Side-chain swaps in a nanobody against a DUF1653 protein

The target was a DUF1653 domain-containing protein, possibly just one domain of the full chain. The site was a mix of strands and loops, with a little helix.

Target sequence: MKSANEDYCGKYQHFKNKNLYEVIGVARHSETLEEMIIYKALYECEEFGKDQIWVRPKIMFFEQVEYEGSIVPRFMKIS

The binder was a 113-residue nanobody (VHH) that started as: EVQLVESGGGVVQPGGSLRLSCVASRIDIRYYIMAWYRQTPGNQRDWLATISTGGITKYADSVKGRFTVSRDNAKNTVYLQMNSLRPEDTALYYCRDVLDGYWGQGTLVTVSS

A model of the two together, with the target as the first chain:
Amino acid sequence: MKSANEDYCGKYQHFKNKNLYEVIGVARHSETLEEMIIYKALYECEEFGKDQIWVRPKIMFFEQVEYEGSIVPRFMKIS
Amino acid sequence: EVQLVESGGGVVQPGGSLRLSCVASRIDIRYYIMAWYRQTPGNQRDWLATISTGGITKYADSVKGRFTVSRDNAKNTVYLQMNSLRPEDTALYYCRDVLDGYWGQGTLVTVSS
Repeated sequence: MKSANEDYCGKYQHFKNKNLYEVIGVARHSETLEEMIIYKALYECEEFGKDQIWVRPKIMFFEQVEYEGSIVPRFMKIS
Repeated sequence: EVQLVESGGGVVQPGGSLRLSCVASRIDIRYYIMAWYRQTPGNQRDWLATISTGGITKYADSVKGRFTVSRDNAKNTVYLQMNSLRPEDTALYYCRDVLDGYWGQGTLVTVSS
């Protein structure tokens, strides 16, 4: 059985700010059992610095959102 | 599309207090990190305070101890309680959905002597 991480890993672009992220894994929240996407910013910003690692529920990471009159993925996989 | 609407700005004397509100729509703030910023003419927006989904807060040194960020998820609203206001706190105040980058239109706070 292939790891769930292999299906989701790769580079993604945020729908609004167009910044790039790398999904580096999938985790399970130990208390809620919710699946979480582990992703790293591929940009530097003053507030969070360089290479900030984020965690977000899988459902929210892959959610489609309304933007400028269209329904688009929050993160689009680009590679 | 997500909208954030700030209110509660106004004119106040130095040493006074104001409470700003940010009402969100088309987003459930329960699941989002929210923040407050302020801006003076000709300058970048300055970060002031952040509140996590779990209620953990962080503050810029310039406002620590004077400002308090809070959330009321049932009302889909974030607050900024501003105490001990100074003339240098005069600015347009914005709330922000941090990770998706939405901003409100701002509410003006003027602290005049």

All complexes here were computer models, so both the structures and the binding outcomes are predictions, not measurements. Residues are numbered sequentially along each chain, not by an antibody scheme.

In the starting model, the binder's CDR3 loop, from V98 to Y102, met target H14, F15, K16, F48, W54, R56 and R74. In CDR1, Y31 and Y32 rested on the target's helical M60, and Y32 also hydrogen-bonded to target R74. From the framework, E1 lay along target E66, Y67 and E68, while Y37 hydrogen-bonded to target E47. Each variant was made from, and compared with, the current lead, meaning the best design up to that point.

1. D100F replaced a CDR3 aspartate that hydrogen-bonded to target H14, lay against H14 and F15, and formed salt bridges with target R56 and R74. This swap in the binding region was predicted to strongly disfavor binding. The variant could not be placed reliably on the target. Presumably a bulky, uncharged ring was a poor substitute for a carboxylate beside arginines.

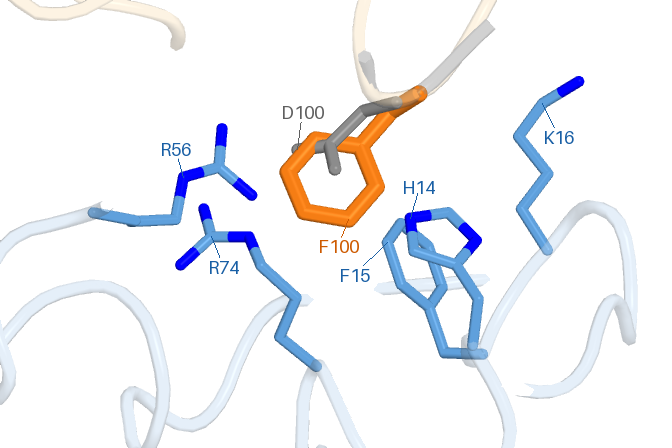
D100F laid onto the earlier design's pose, with the old side chain gray, the new one orange, and target H14, F15, K16, R56 and R74 blue. These views use one predicted model apiece and draw its polar contacts as dashes; the text goes by what most predictions agree on, which may be fewer bonds.

2. D100G removed the same side chain altogether, and with it the group that bonded to target H14, R56 and R74. Introduced into the binder, it gave a severely compromised predicted affinity. No trustworthy complex emerged. Since glycine adds no bulk, the loss of the aspartate's interactions looked like a sufficient explanation, though added flexibility may have contributed.

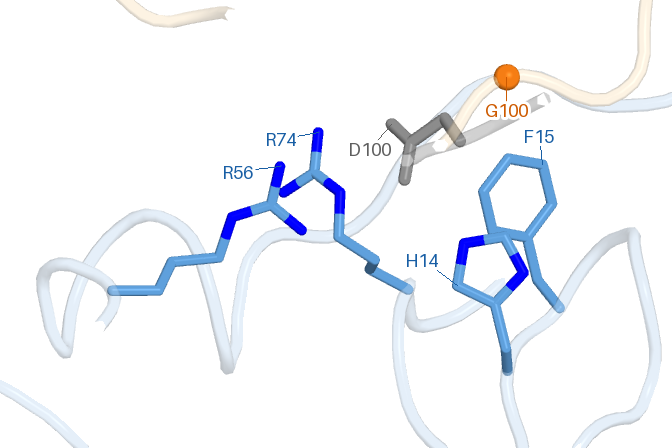
D100G superimposed on the earlier pose, beside target H14, F15, R56 and R74.

3. L99A shortened the neighboring CDR3 leucine, which sat against the target's strand residues W54 and R56. Relative to the current lead, it greatly weakened the modelled association. The binder's placement became uncertain. A methyl group probably covered too little of the surface offered by the tryptophan ring and the arginine's hydrocarbon stem.

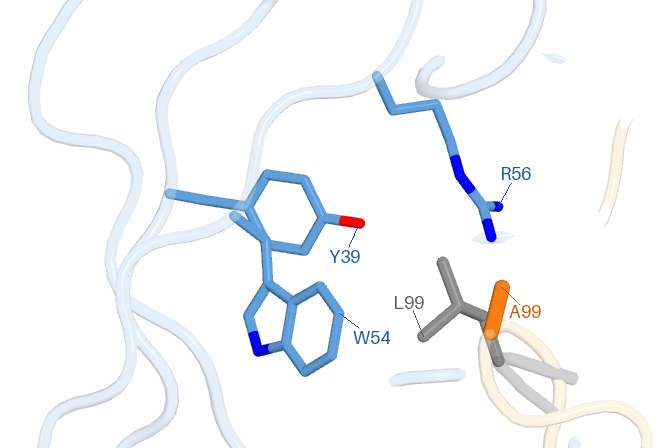
L99A with target Y39, W54 and R56.

4. L99K put a long, positively charged side chain where leucine had touched target W54 and R56. With this swap included, the binder was expected to underperform the current lead by a wide margin. There was no dependable structure to inspect, but an amine would plausibly be repelled by R56 and be costly to bury against W54.

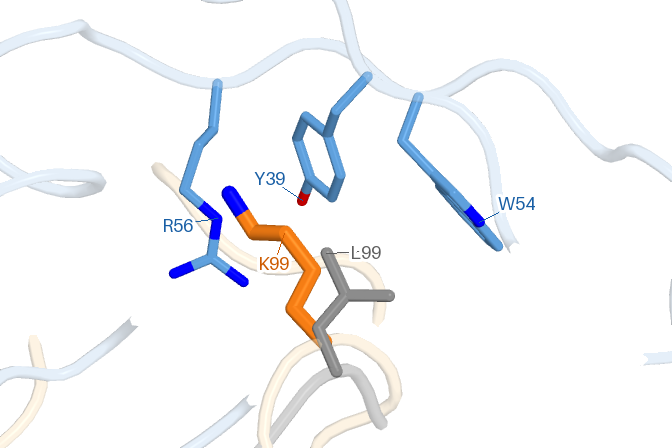
L99K near target Y39, W54 and R56.

5. G101R added a large side chain to a CDR3 glycine whose backbone hydrogen-bonded to target K16. Under this swap, the predicted interface became much weaker. The model did not settle on a binding geometry. Positive charge close to K16 was one likely problem, and the sheer size of arginine may have been another.

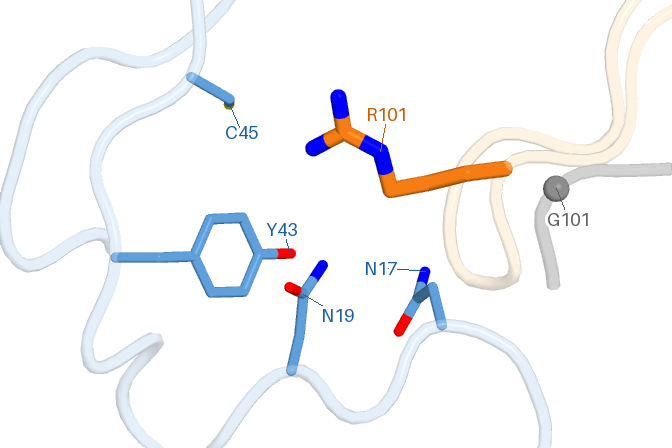
G101R with target N17, N19, Y43 and C45.

6. L99P exchanged the leucine lying on target W54 and R56 for proline. The change was computed to disfavor binding heavily, and it left no credible pose. Proline restricts the backbone, lacks an amide hydrogen and has little reach, so it may have distorted CDR3 while also giving up the leucine's packing.

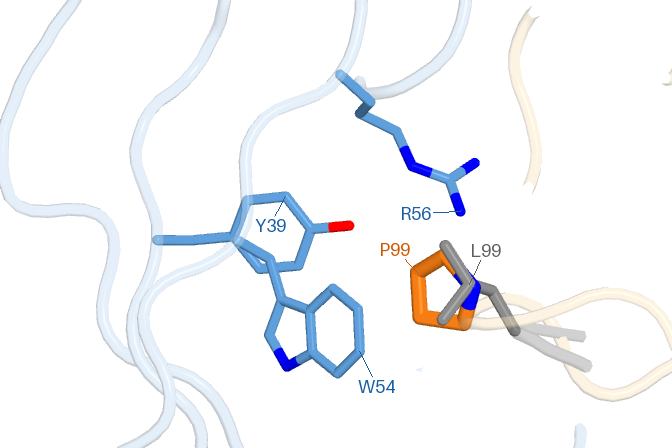
L99P alongside target Y39, W54 and R56.

7. L99Y brought an aromatic ring to the leucine's place by target W54 and R56. Predicted affinity was roughly conserved, and the swap was not kept. Y99 leaned on target R56 and made a backbone hydrogen bond to target H14. Elsewhere, binder I33 gained contact with target W54, and binder W47 touched and hydrogen-bonded to target E47. However, binder E1 lost its backbone hydrogen bond to target E66, and binder D100 lost its salt bridge to R56. The position evidently had room for a ring, with gains and losses apparently cancelling.

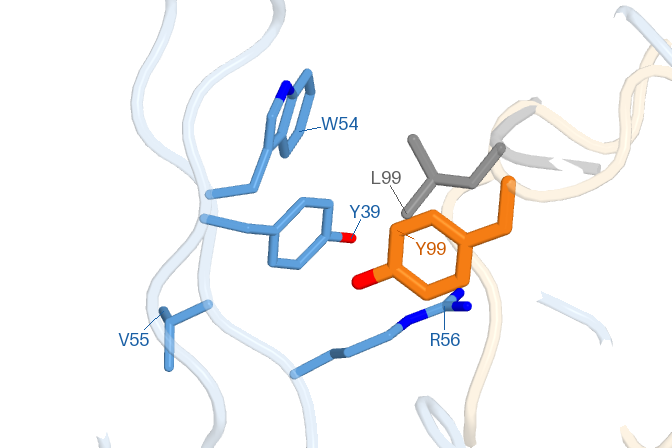
L99Y with target Y39, W54, V55 and R56.

8. L99D placed a short acid where leucine had covered target W54 and R56. Compared with the current lead, it weakened the predicted association, though less drastically than alanine, lysine or proline had. Its contacts could not be assigned with confidence. Attraction to R56 might have made up for part of the lost hydrophobic surface.

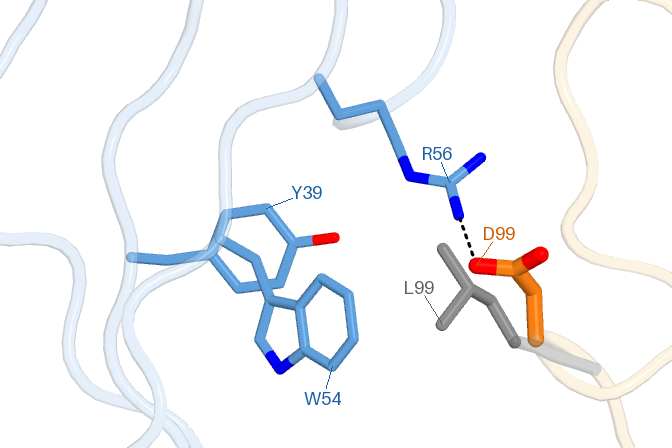
L99D next to target Y39, W54 and R56.

9. Y31E changed a CDR1 tyrosine resting on target M60 to glutamate. With it, the binder was expected to track the current lead closely, and the starting design stayed in place. E31 still lay against M60, presumably through its methylene groups, which suggested that this contact did not require a ring.

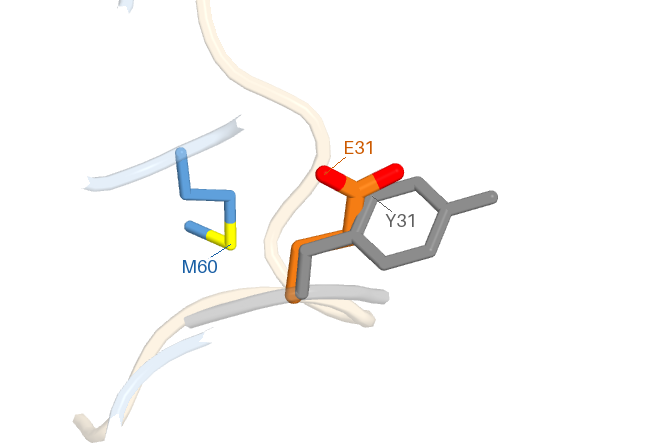
Y31E and target M60.

10. Y102F took the hydroxyl off the CDR3 tyrosine that contacted target F15 and K16. The modelled interface became stronger, and this variant became the current lead. F102 kept those contacts and added target Y67. Binder D100 also gained packing against target R74, while binder Y31 lost touch with target M60. A fully nonpolar ring probably settled more easily among the target's aromatic side chains, with no hydroxyl needing water or a bonding partner.

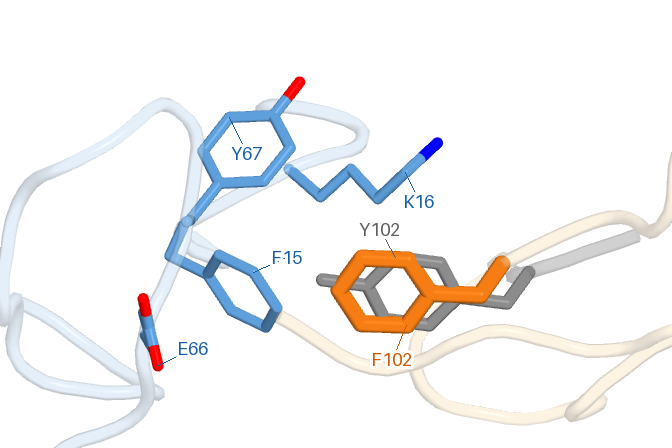
Y102F with target F15, K16, E66 and Y67.

11. L99W, made on the Y102F design, replaced the leucine against target W54 and R56 with the largest aromatic side chain. It was predicted to favor binding and was carried forward. W99 lay against W54 and made a backbone hydrogen bond to target H14. Binder Y31 regained target M60 and binder Y32 gained a hydrogen bond to target E63, although binder D100 lost its salt bridge to R56. Tyrosine had made the same backbone bond without a net gain, so the indole's broad contact with W54, perhaps helped by the CDR1 changes, was the likelier explanation.

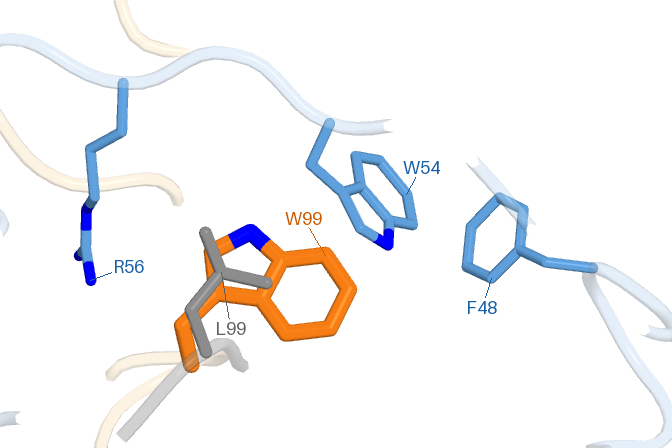
L99W with target F48, W54 and R56.

12. D100S substituted a small, neutral, polar residue for the aspartate, which now hydrogen-bonded to target H14, touched F15 and R74, and formed a salt bridge with R74. Introduced into the current lead, it badly compromised the computed affinity. No convincing arrangement of the complex was found. Serine can form hydrogen bonds, but it probably lacked the reach and the charge needed here.

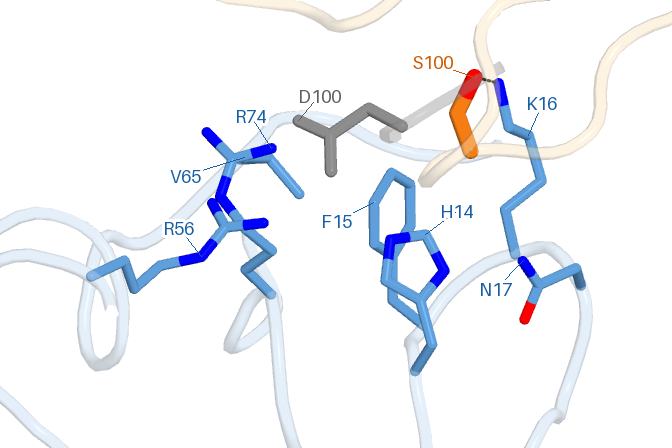
D100S among target residues including H14, F15, R56 and R74.

13. Y32W enlarged the CDR1 tyrosine that lay on target M60 and hydrogen-bonded to target E63 and R74. Relative to the current lead, it sharply weakened the predicted association. W32 contacted M60 and R74 but made neither hydrogen bond, and binder Y31 came away from M60. The tyrosine hydroxyl, which can both donate and accept a hydrogen bond, seemed to matter more than extra ring surface.

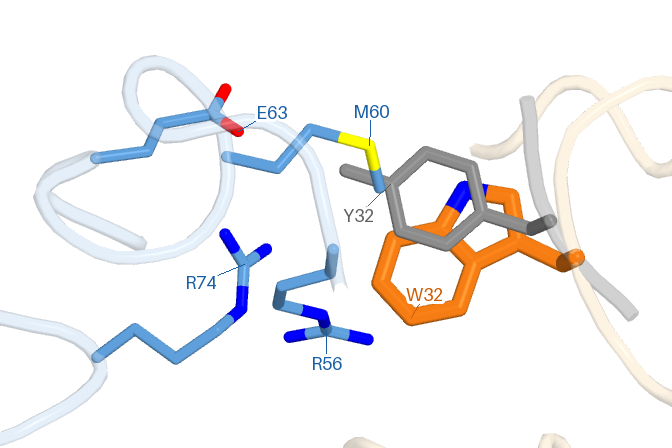
Y32W with target R56, M60, E63 and R74.

14. F102L put a branched aliphatic side chain in place of the ring touching target F15, K16 and Y67. A binder carrying it was expected to fall far short of the current lead. Its position on the target was poorly defined. As both tyrosine and phenylalanine had been accommodated, the likely requirement was a flat aromatic ring, beyond hydrophobicity alone.

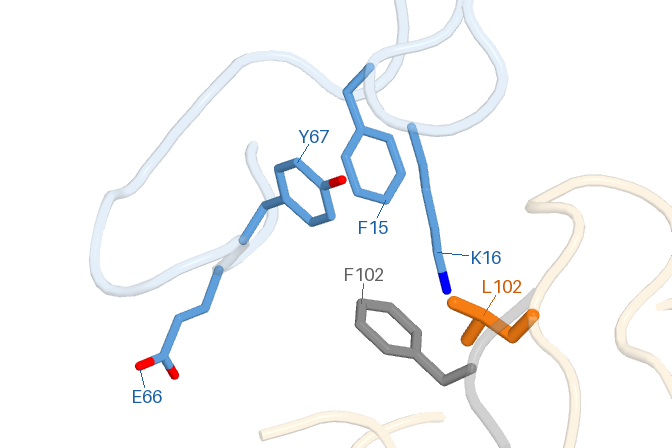
F102L beside target F15, K16, E66 and Y67.

15. D100Y traded the aspartate that engaged target H14, F15 and R74 for tyrosine. Under this swap, the computed interface became far weaker, with no reliable view of the new contacts. Small, large, polar and nonpolar replacements had all fared poorly, which pointed to the missing carboxylate as the common cause.

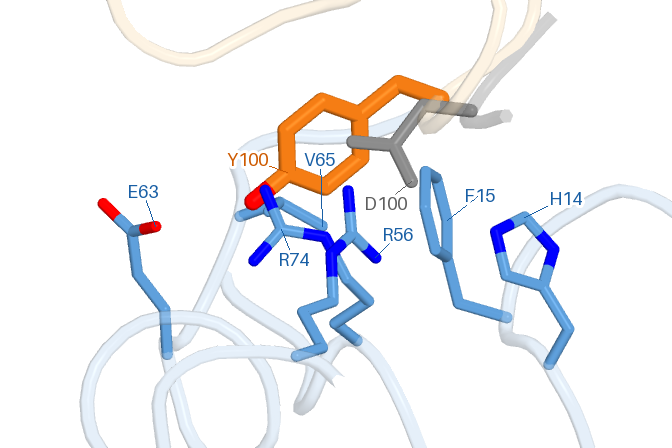
D100Y laid onto the earlier pose, with target residues including H14, F15, R56 and R74.

16. R26N replaced a CDR1 arginine that, in the current lead, formed a salt bridge with target E66. It had an essentially neutral influence on predicted binding and was not retained. N26 made no persistent contact with the target. The bridge therefore seemed to be worth little, as is often the case when water competes for a surface ion pair.

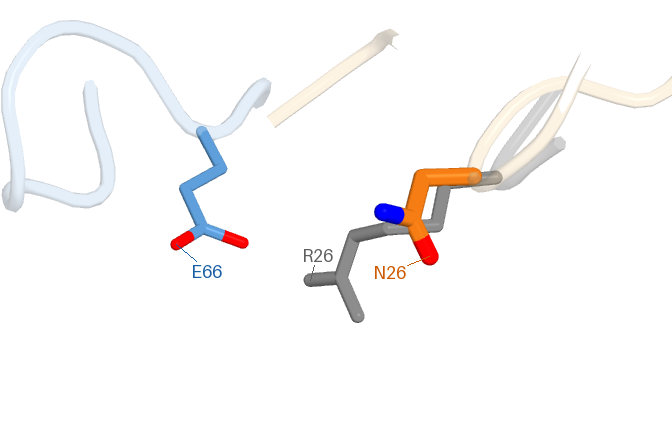
R26N and target E66.

17. G101D gave an acidic side chain to the glycine whose backbone bonded to target K16. Predicted affinity improved, and the variant became the current lead. D101 kept that backbone hydrogen bond and added nothing new, so the contacts did not explain the gain. Longer-range attraction to K16 would fit both this result and the poor showing of arginine, and a less flexible loop might also have helped.

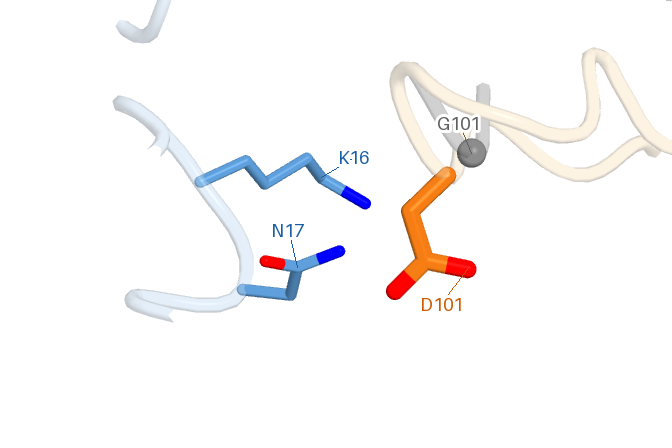
G101D with target K16 and N17.

18. Y31F removed the hydroxyl from the CDR1 tyrosine lying on target M60. Relative to the current lead, it did not appreciably alter the modelled association, and tyrosine stayed. F31 only grazed M60. Together with the glutamate result, this suggested that little depended on the side chain at this position.

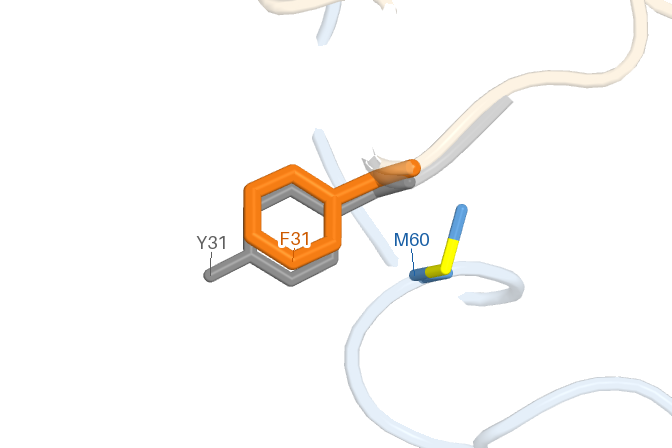
Y31F and target M60.

The best design overall combined L99W, G101D and Y102F. Its interface was modelled with confidence, and it was predicted to bind far better than the starting nanobody.

Final sequence: EVQLVESGGGVVQPGGSLRLSCVASRIDIRYYIMAWYRQTPGNQRDWLATISTGGITKYADSVKGRFTVSRDNAKNTVYLQMNSLRPEDTALYYCRDVWDDFWGQGTLVTVSS

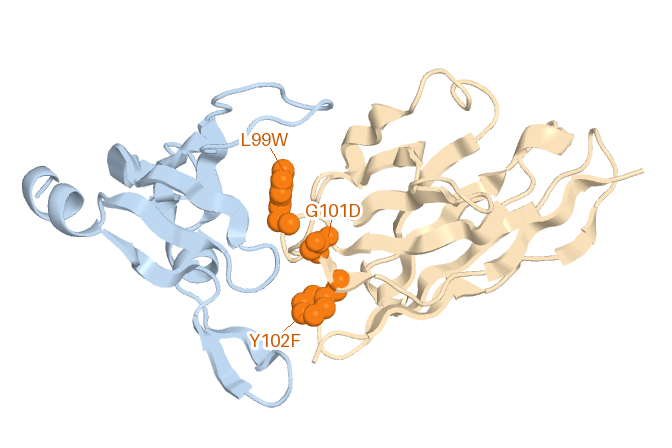
The whole final complex, with the target pale blue, the binder pale orange, and the side chains that differ from the start as orange spheres.

Taken together, the predictions favored an interface carried by binder residues 99 to 102, with aromatic side chains flanking an acidic pair. Position 99 did best with tryptophan against target W54, though leucine and tyrosine were workable. Position 100 called for aspartate, bonded to target H14 and R74. Position 101 preferred aspartate, with its backbone bonded to target K16, and position 102 preferred phenylalanine against target F15, K16 and Y67. In CDR1, the models favored keeping Y32 for its ring on target M60 and its hydrogen bonds to target E63 and R74. Binder positions 26 and 31 tolerated the swaps tried, while framework E1 stayed in contact but was never varied.

The predictions argued against a small, charged or proline residue at binder position 99, losing the carboxylate at 100, arginine at 101, trading the ring at 102 for leucine, and giving up the hydroxyl at 32 for a larger ring.